The target is acyl carrier protein from Clostridium perfringens, and the binder is a nanobody of 123 residues; each chain is numbered sequentially as shown.

Target sequence: MNKKEILVEVQNIFKKLGVDYEEFSVLTNNPELDSLMLMSIIVELEVTFDIEIPEEYLNEDFFLSLDNIVDNIFNIMNCQNNED

Starting binder sequence: QVQLQESGGGLVQPGGSLRLSCAASGDISNIESVGWYRQAPGHQRELVAVKIYESYTKYTESVKGRFTISRDNARKMVYLQMNSLKPEDTAVYYCNAVERLSRGGGIILERYWGQGTQVTVSS

Structure prediction before any mutation:
């Protein structure tokens, strides 16, 4: 799964959760990113990509931008998954 | 079922410090996020700090560098160390936890709140 395909799925997750990633920075200053929403995003990413996000990936930089989320998911999938 | 109870609030002078404690009871084995929120009179409740697992921590900008969230799973405690307190930190502080009831499919997230503890920063 390439990064472009990952980006599309991440965007679908944000739409599902009601996070407006185009108007609000999901990323640094989004007021919608409280504890429940952050956990919801993490859970949806793990389910969608069939991964377990390692705790060391879950830092402030993980949610810095859509590109950072995509890059981290890409790296985790290459380390954990043999195929889709 | 999880219950949360805050303690450690009180009256403190500007520049002072307080440590808030939150005792959790019940089955905490699936509590994956803990946090602190606050609400001043006439304002909406706002996030102060959140901790997810042991590695992710987020603070609202106005408290960065002054407040530290920590978690002790063995003692079932969550803490908020508050240093360099300012009058604008005056609020009721609420402990929060998020429980994950499924990881691999059928996801249920449950949010729990404490009853709040008053912090007053004034001369």

Every structure here was modelled, and every effect was worked out by comparing how a structure prediction model scored the interface before and after a change, so nothing was measured.

Let's talk about p.Val50Asn. Val50 sat in the binder's second loop, CDR2, where its small hydrophobic side chain rested against the target's Ser35. The mutation was not predicted to change binding to the target, and the parent stayed as it was. Asn50 still lay against Ser35, although nearby the binder's Lys58 lost a hydrogen bond to the backbone of the target's Leu33. A neutral polar side chain of similar size was probably tolerable beside a serine.

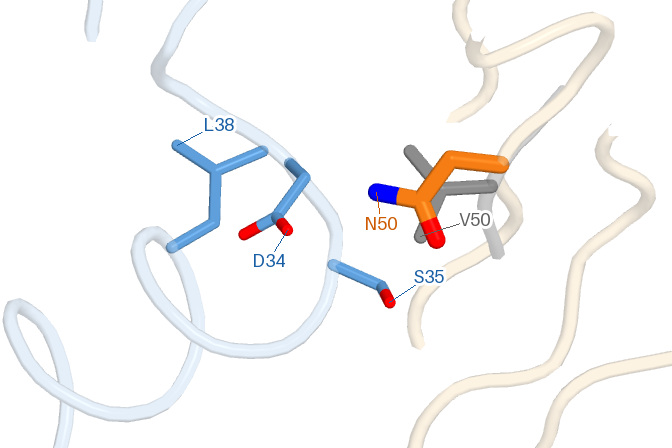
The p.Val50Asn mutation, with the old side chain in gray, the new one in orange and the target's Asp34, Ser35 and Leu38 in blue. Dashes in these pictures mark polar contacts in a single prediction; the text counts only contacts that most of the models share.

The next step combined p.Glu32Arg in CDR1, p.Ile52Arg in CDR2 and p.Arg111Tyr in CDR3. In the parent, Glu32 lay against the target's Met39, and Ile52 filled a greasy surface made by Leu38, Met39 and Ile42. Arg111 formed a salt bridge with Asp34 and also touched Leu36. The three mutations, applied to this binder, yielded a much looser predicted binder of the target, and the parent was kept. The model did not place the new side chains reliably, so no new contacts can be described. Putting a charged arginine where Ile52 had met hydrophobic residues is a likely problem, but the step cannot divide the blame among the three.

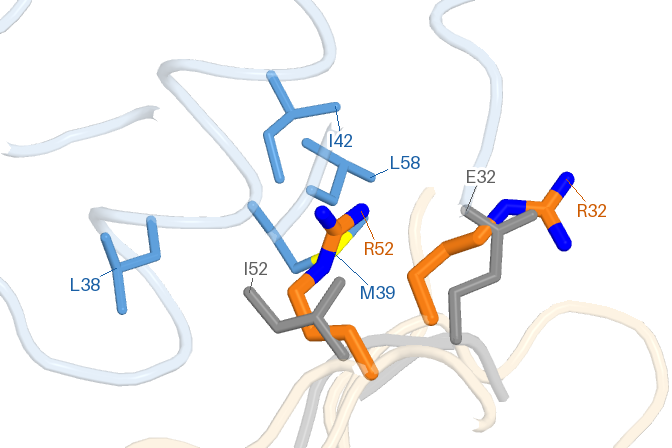
The p.Ile52Arg and p.Glu32Arg mutations laid onto the parent's pose, near the target's Leu38, Met39, Ile42 and Leu58.

The third step was p.Tyr56Ala, in CDR2. Tyr56 lay against the target's Leu58, Asn59, Glu60 and Phe63, and its backbone was hydrogen-bonded to the backbone of Leu58. When the mutation was introduced into the parent, predicted binding to the target declined, so the tyrosine stayed. The altered loop had no dependable placement. The likeliest reason is size: alanine has no aromatic ring with which to cover so broad a surface.

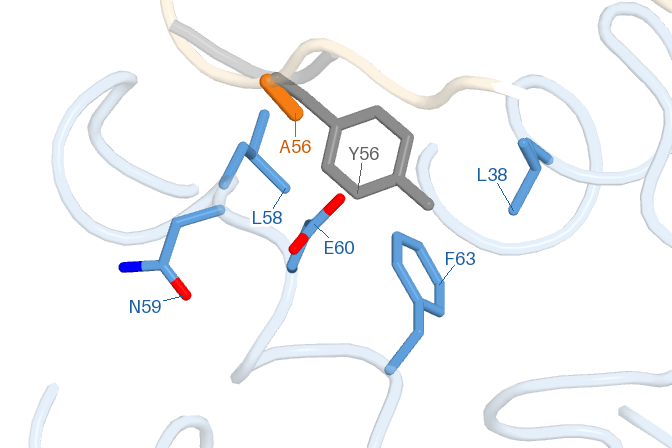
The p.Tyr56Ala mutation laid onto the parent's pose, with the target's Leu38, Leu58, Asn59, Glu60 and Phe63.

Next came p.Arg111Asp, alone this time. The CDR3 arginine still had its salt bridge to the target's Asp34 and its contact with Leu36. Provided p.Arg111Asp was present, the binder's hold on the target was predicted to tighten, and the mutant became the new parent. The contacts do not explain this: Asp111 only grazed Leu36, and an apparently favorable salt bridge was gone. A visible charge pair, then, is no guarantee that a residue is the best choice for its position.

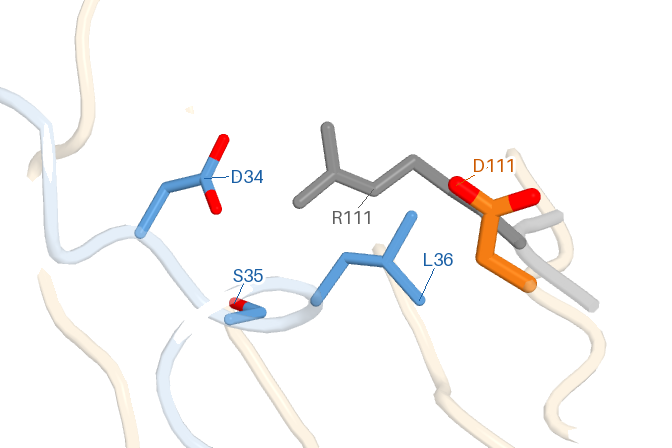
The p.Arg111Asp mutation beside the target's Asp34, Ser35 and Leu36.

The following step, p.Tyr53Pro, returned to CDR2. Tyr53 lay against the target's Glu55 and Leu58. The p.Tyr53Pro variant was predicted to lose affinity for the target, and it was not carried forward. Pro53 made no lasting contact with the target, and the neighboring Ser55 lost its side-chain hydrogen bond to the backbone of Leu58. Proline's rigid ring may have disturbed the loop, though the loss of the tyrosine's contacts could also have contributed.

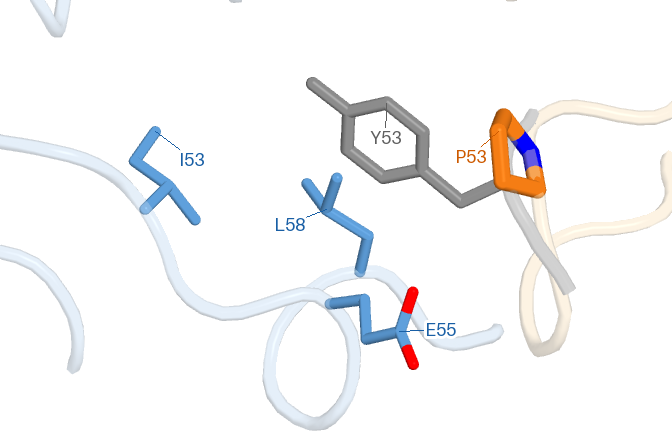
The p.Tyr53Pro mutation near the target's Ile53, Glu55 and Leu58.

Let's talk about p.Glu54Asp, p.Tyr56Asn and p.Val98Phe, made together. Glu54, in CDR2, just reached the target's Glu55. Tyr56 now covered Leu38, Leu58, Glu60 and Phe63 while keeping its backbone hydrogen bond to Leu58. Val98, in CDR3, nestled against Ser35, Leu36 and Met39. The trio was predicted to hurt binding to the target badly, and the parent remained. None of the new side chains was positioned with confidence. Asparagine, like alanine before it, lacks the ring of Tyr56, which may account for part of the loss; the shares of the other two mutations are unknown.

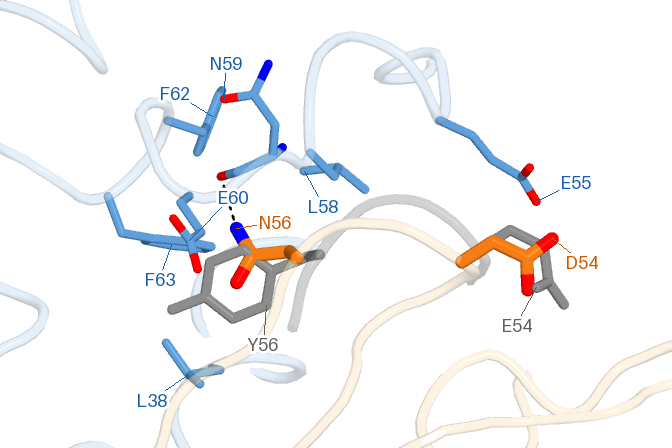
The p.Tyr56Asn and p.Glu54Asp mutations, with target residues including Leu38, Glu55, Leu58, Glu60 and Phe63.

Then p.Thr57Ile was tried in CDR2, where Thr57 came only lightly against the target's Glu60. The mutation, applied to this binder, yielded a predicted binder of the target equivalent to the parent, which was retained. Ile57 met Glu60 just as lightly, while Ser55 lost its side-chain hydrogen bond to the backbone of Leu58. A side chain so little engaged with the target probably has little to lose when it changes.

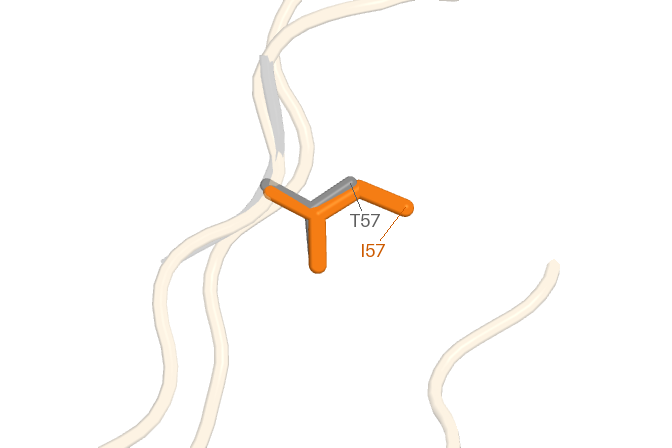
The p.Thr57Ile mutation, with no target residue close enough to be drawn.

The next step joined p.Ile52Met, p.Val98Tyr and p.Arg103Tyr. Ile52 still covered the target's Leu38, Met39 and Ile42, and Val98 still touched Ser35, Leu36 and Met39. Arg103, in CDR3, had no stable contact with the target. When the three were introduced into the parent, predicted binding to the target declined sharply, and they were dropped. The new side chains could not be located reliably. Tyrosine is much bulkier than valine and may not have fitted at position 98, but the combination leaves that unproven.

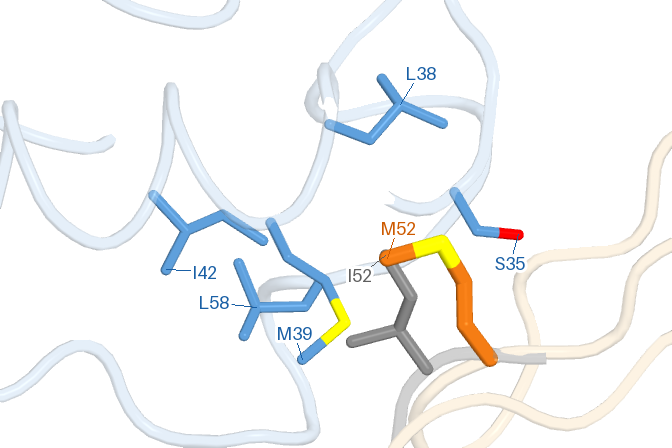
The p.Ile52Met mutation near the target's Ser35, Leu38, Met39, Ile42 and Leu58.

Another trio followed: p.Ile31Val and p.Ser33Ala in CDR1, with p.Ile107Val in CDR3. Ile31 made no stable contact with the target, Ser33 lay against Met39, and Ile107 lay against Val43. Provided all three were present, the binder's hold on the target was predicted to tighten, and together they entered the new parent. Their contacts were unchanged: Val31 still had none, Ala33 kept Met39 and Val107 kept Val43. The contacts therefore give no reason for the gain, and it cannot be credited to any one of the three.

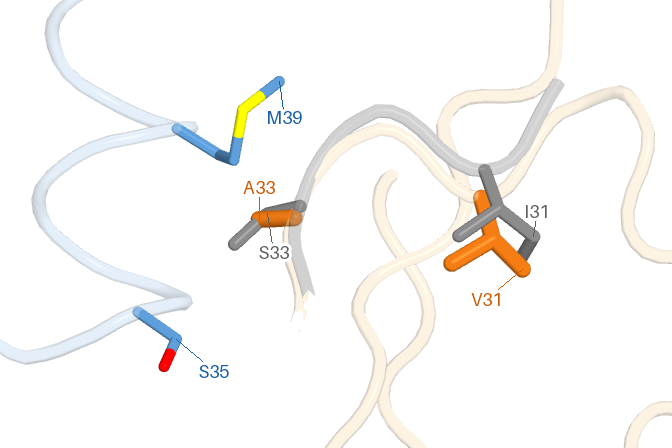
The p.Ser33Ala and p.Ile31Val mutations near the target's Ser35 and Met39.

The step after that brought in p.Tyr53Asp, p.Val98Met and p.Arg100Asn. Tyr53 touched the target's Glu55 and Leu58, and Val98 touched Ser35, Leu36 and Met39. Arg100, in CDR3, lay against Val43 and formed a salt bridge with Glu46. The triple variant was predicted to lose a great deal of affinity for the target, and the parent stood. The new side chains had no trustworthy placement. Asparagine carries no charge to pair with Glu46, and Asp53 would bring a negative charge toward Glu55; either could have contributed.

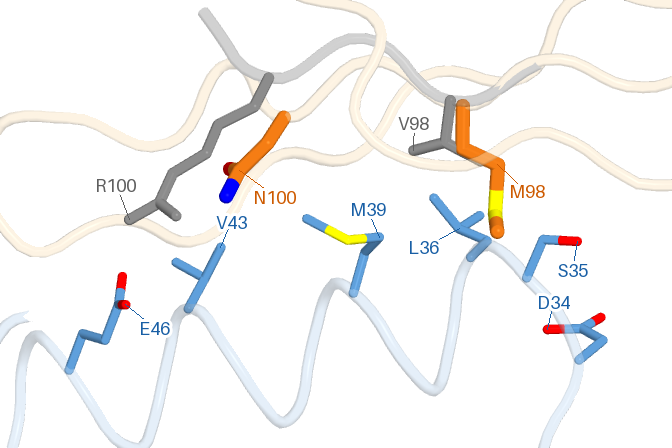
The p.Val98Met and p.Arg100Asn mutations laid onto the parent's pose, with the target's Ser35, Leu36, Met39, Val43 and Glu46 among the residues drawn.

Let's talk about p.Asn96Tyr, in CDR3. Asn96 made a hydrogen bond to the target's Ser35. The mutation was predicted to hurt binding to the target severely, and it was rejected. Tyr96 lay against Ser35 without that hydrogen bond, while the binder's Glu54 gained a contact with Glu55. The large ring was probably a poor replacement for a compact polar side chain beside a small serine.

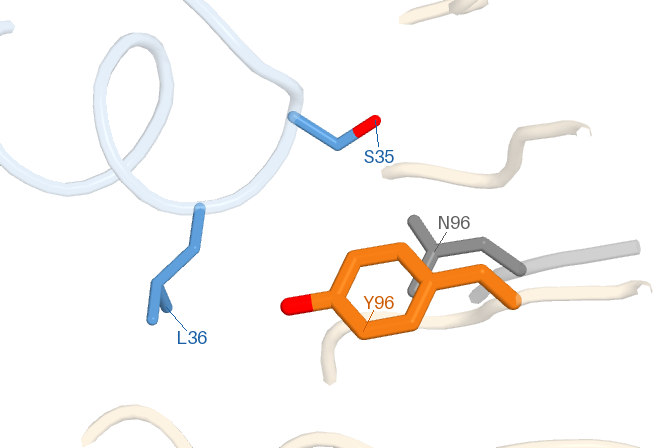
The p.Asn96Tyr mutation near the target's Ser35 and Leu36.

Position 53 came up again with p.Tyr53Gly. The parent's tyrosine still touched the target's Glu55 and Leu58. The mutation, applied to this binder, yielded a tighter predicted binder of the target and became part of the new parent. Gly53 itself merely skimmed Glu55, and Tyr56 lost its contact with Leu58. In exchange, the backbones of the binder's Glu54 and Ser55 both formed hydrogen bonds to Glu55, and Glu54 also lay against it, while Ser55's side-chain bonds to the backbones of Glu55 and Leu58 disappeared. Glycine's small size and flexibility may have let the loop settle closer, which proline would not allow.

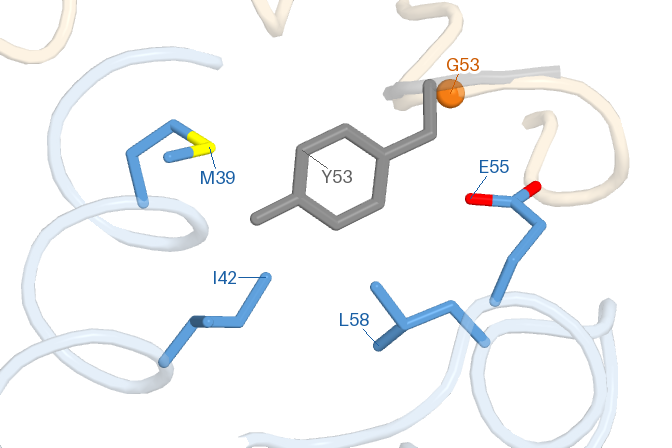
The p.Tyr53Gly mutation near the target's Met39, Ile42, Glu55 and Leu58.

Position 50 was then revisited with p.Val50Asp. Val50 still rested on the target's Ser35. When the mutation was introduced into the parent, predicted binding to the target declined, so valine was kept. Asp50 gained a hydrogen bond to Ser35, but Asn96 lost its own bond to that serine, and Lys58 lost one to the backbone of Leu33. A negative charge near the target's Asp34 was probably unwelcome, a penalty that neutral asparagine had not brought.

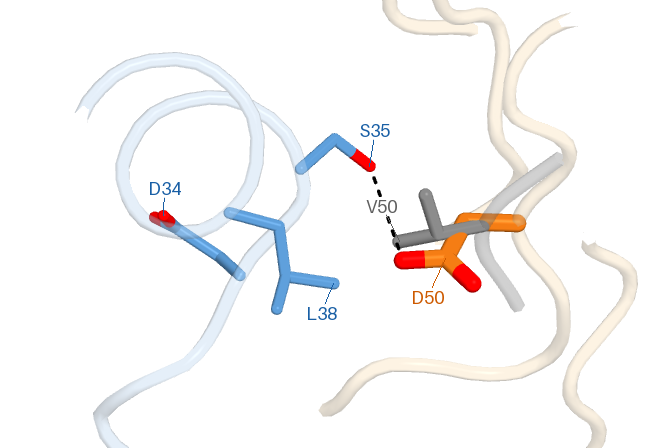
The p.Val50Asp mutation near the target's Asp34, Ser35 and Leu38.

The next step was p.Lys58Ala, also in CDR2. By now the side chain of Lys58 was hydrogen-bonded to the backbones of the target's Thr28, Asn30 and Leu33. Provided p.Lys58Ala was present, the binder's hold on the target was predicted to loosen, and the lysine stayed. Ala58 made only a faint contact with Thr28. Ile52 also lost Met39, and Tyr56 lost Leu38. Alanine cannot replace the lysine's polar reach, the likely reason for the decline.

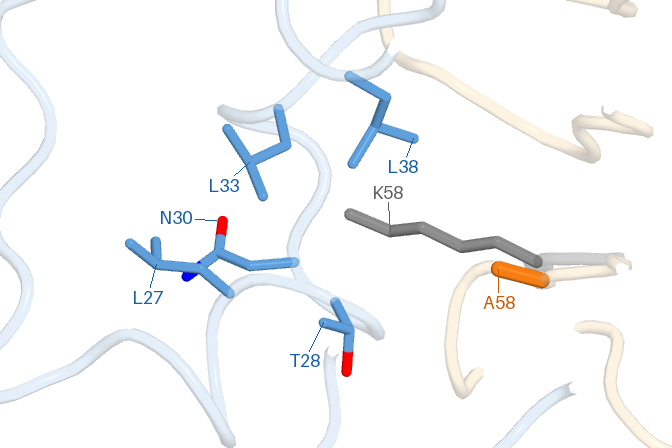
The p.Lys58Ala mutation near the target's Leu27, Thr28, Asn30, Leu33 and Leu38.

Then p.Ser55Thr, p.Tyr56Gln and p.Leu109Phe were made together. The backbone of Ser55 was hydrogen-bonded to the target's Glu55. Tyr56 covered Leu38, Glu60 and Phe63 and kept its backbone bond to Leu58, while Leu109, in CDR3, lay among Leu36, Met39, Ser40 and Val43. The triple variant was predicted to lose much of its affinity for the target, and the parent was kept. The model gave no reliable position for the new residues. Glutamine again removed the aromatic ring at position 56, a plausible contributor, but the effects were not separated.

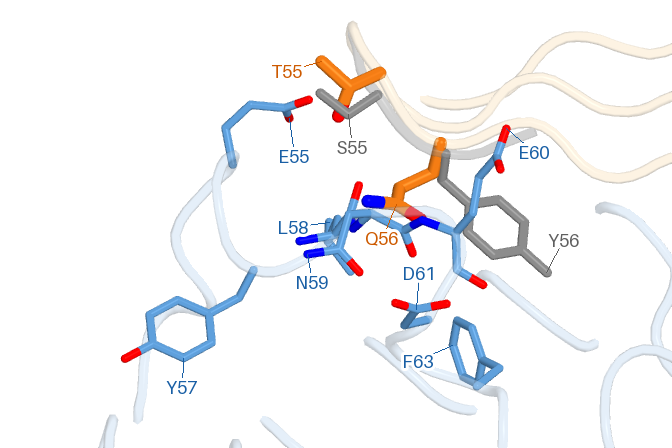
The p.Tyr56Gln and p.Ser55Thr mutations laid onto the parent's pose, with the target's Glu55, Leu58, Glu60 and Phe63 among the residues drawn.

Let's talk about p.Ala33Met, in CDR1, where Ala33 touched the target's Met39. The mutation was predicted to hurt binding to the target greatly, and alanine was retained. This happened even though Met33 reached more of the target: Ser35, Leu38 and Met39. Elsewhere Ile52 lost Met39, the backbone of Ser55 lost its bond to Glu55, and Lys58 lost one to the backbone of Asn30. The longer side chain probably crowded its surroundings, showing that more contacts need not mean a better fit.

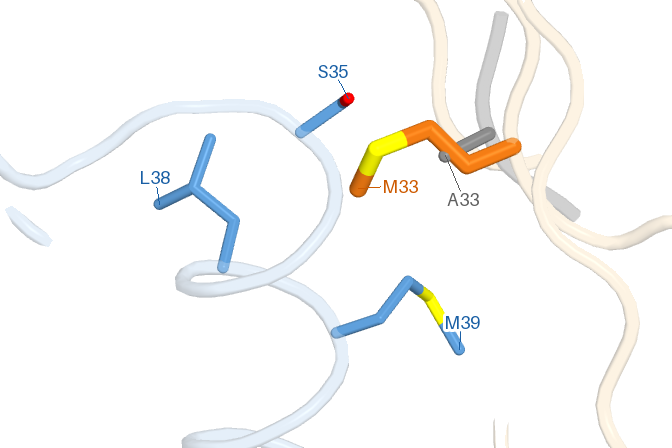
The p.Ala33Met mutation near the target's Ser35, Leu38 and Met39.

The step that followed combined p.Lys58Thr, p.Arg100Asn and p.Leu109Gln. Lys58 held the backbones of the target's Thr28, Asn30 and Leu33, Arg100 was paired with Glu46, and Leu109 lay against Leu36, Met39, Ser40 and Val43. The mutations, applied to this binder, yielded a far looser predicted binder of the target, and none was kept. Thr58 reached only the edge of Glu60, and Asn100 made slight contact with Met39 and Val43. Gln109 kept Met39 and gained a hydrogen bond to Ser40, but lost Leu36 and Val43. Loss of the positive charges and of a hydrophobic side chain could each have mattered.

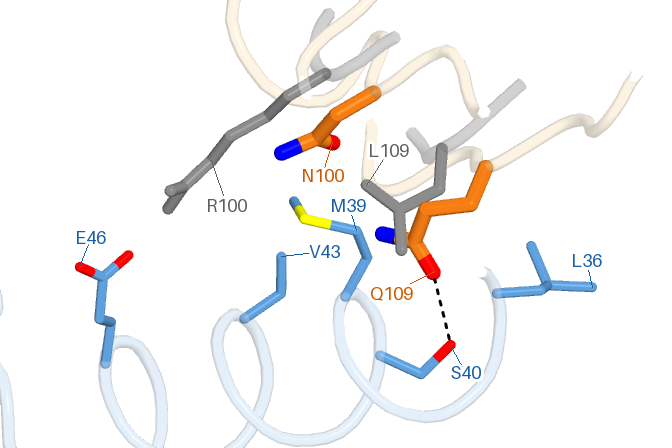
The p.Leu109Gln and p.Arg100Asn mutations near the target's Leu36, Met39, Ser40, Val43 and Glu46.

Next, p.Ser55Gln, p.Thr57His and p.Arg100Lys were tried as a set. The backbone of Ser55 was bonded to the target's Glu55, Thr57 had a hydrogen bond to Glu60, and Arg100 had its salt bridge to Glu46. When the set was introduced into the parent, predicted binding to the target held steady, so the parent did not change. Gln55 lay against Asn59 instead, His57 had no stable contact, and Lys100 preserved the salt bridge. Keeping a positive charge opposite Glu46 probably helped the set remain neutral.

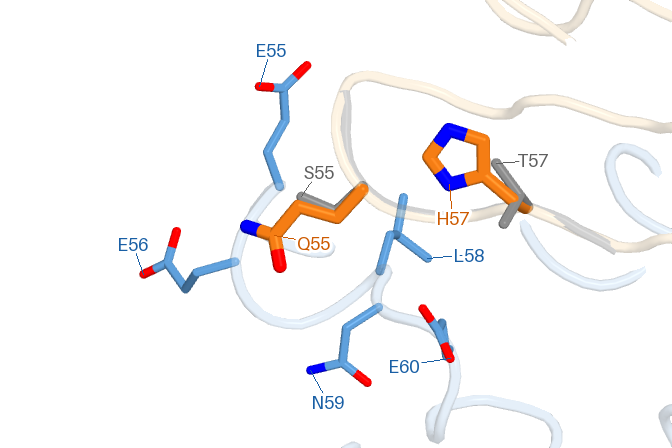
The p.Ser55Gln and p.Thr57His mutations near the target's Glu55, Glu56, Leu58, Asn59 and Glu60.

Position 111 was then changed again, with p.Asp111Ser. Asp111 only skimmed the target's Leu36. The p.Asp111Ser variant was predicted to keep the affinity of the parent, which was left unaltered. Ser111 made no stable contact at all. The aspartate's charge was therefore probably not essential.

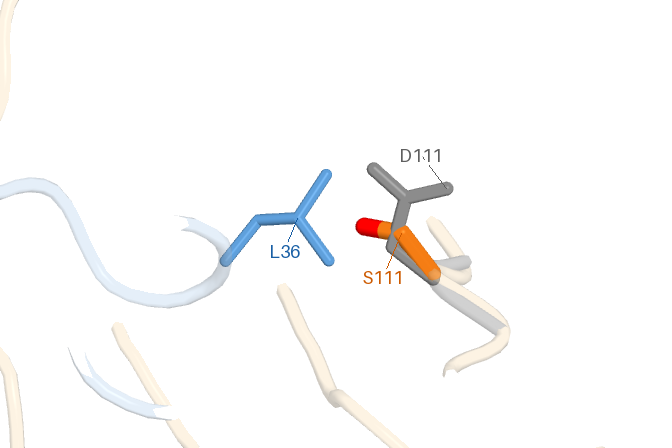
The p.Asp111Ser mutation near the target's Leu36.

The best design overall was thus the parent that emerged from p.Tyr53Gly. It carried p.Ile31Val, p.Ser33Ala, p.Tyr53Gly, p.Ile107Val and p.Arg111Asp, and was predicted to bind far more tightly than the starting binder, with moderate confidence in its modelled interface.

Final binder sequence: QVQLQESGGGLVQPGGSLRLSCAASGDISNVEAVGWYRQAPGHQRELVAVKIGESYTKYTESVKGRFTISRDNARKMVYLQMNSLKPEDTAVYYCNAVERLSRGGGVILEDYWGQGTQVTVSS

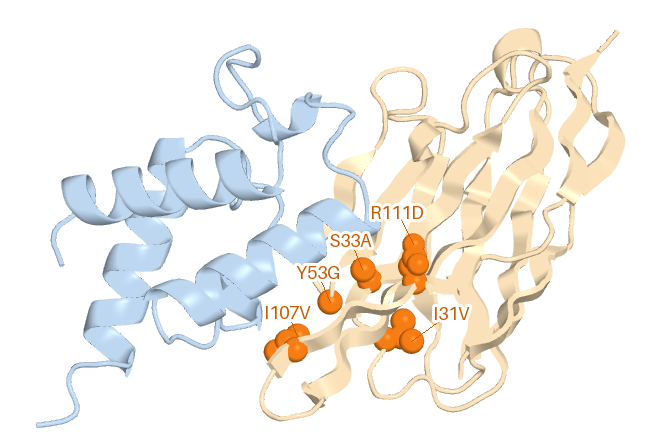
The whole final complex, with the target in pale blue, the binder in pale orange and the side chains that differ from the start as orange spheres.

For this target, the predictions favor a binder that covers the hydrophobic surface around Leu36, Leu38, Met39, Ile42 and Val43 with side chains of the right size. Ile52, Val98 and Leu109 do this in the binder, and every replacement tried there accompanied a large loss, though always in combination. Tyr56 should stay aromatic: alanine alone weakened predicted binding, and asparagine and glutamine appeared only in failing sets. Asn96 suits Ser35 as a compact polar residue, and position 50 accepts valine or asparagine but not aspartate. Lys58 is worth keeping for its bonds to the target's backbone, and position 100 seems to want a positive charge facing Glu46, since lysine was tolerated within a set while asparagine appeared only in losing ones. Small residues are favored at 33, where methionine was costly, and at 53, where glycine did better than tyrosine or proline. Position 57 is permissive, and 111 does well without arginine. What to avoid, then, is bulk where the fit is close, added negative charge near the target's acidic residues, and the assumption that an extra contact or salt bridge must improve binding.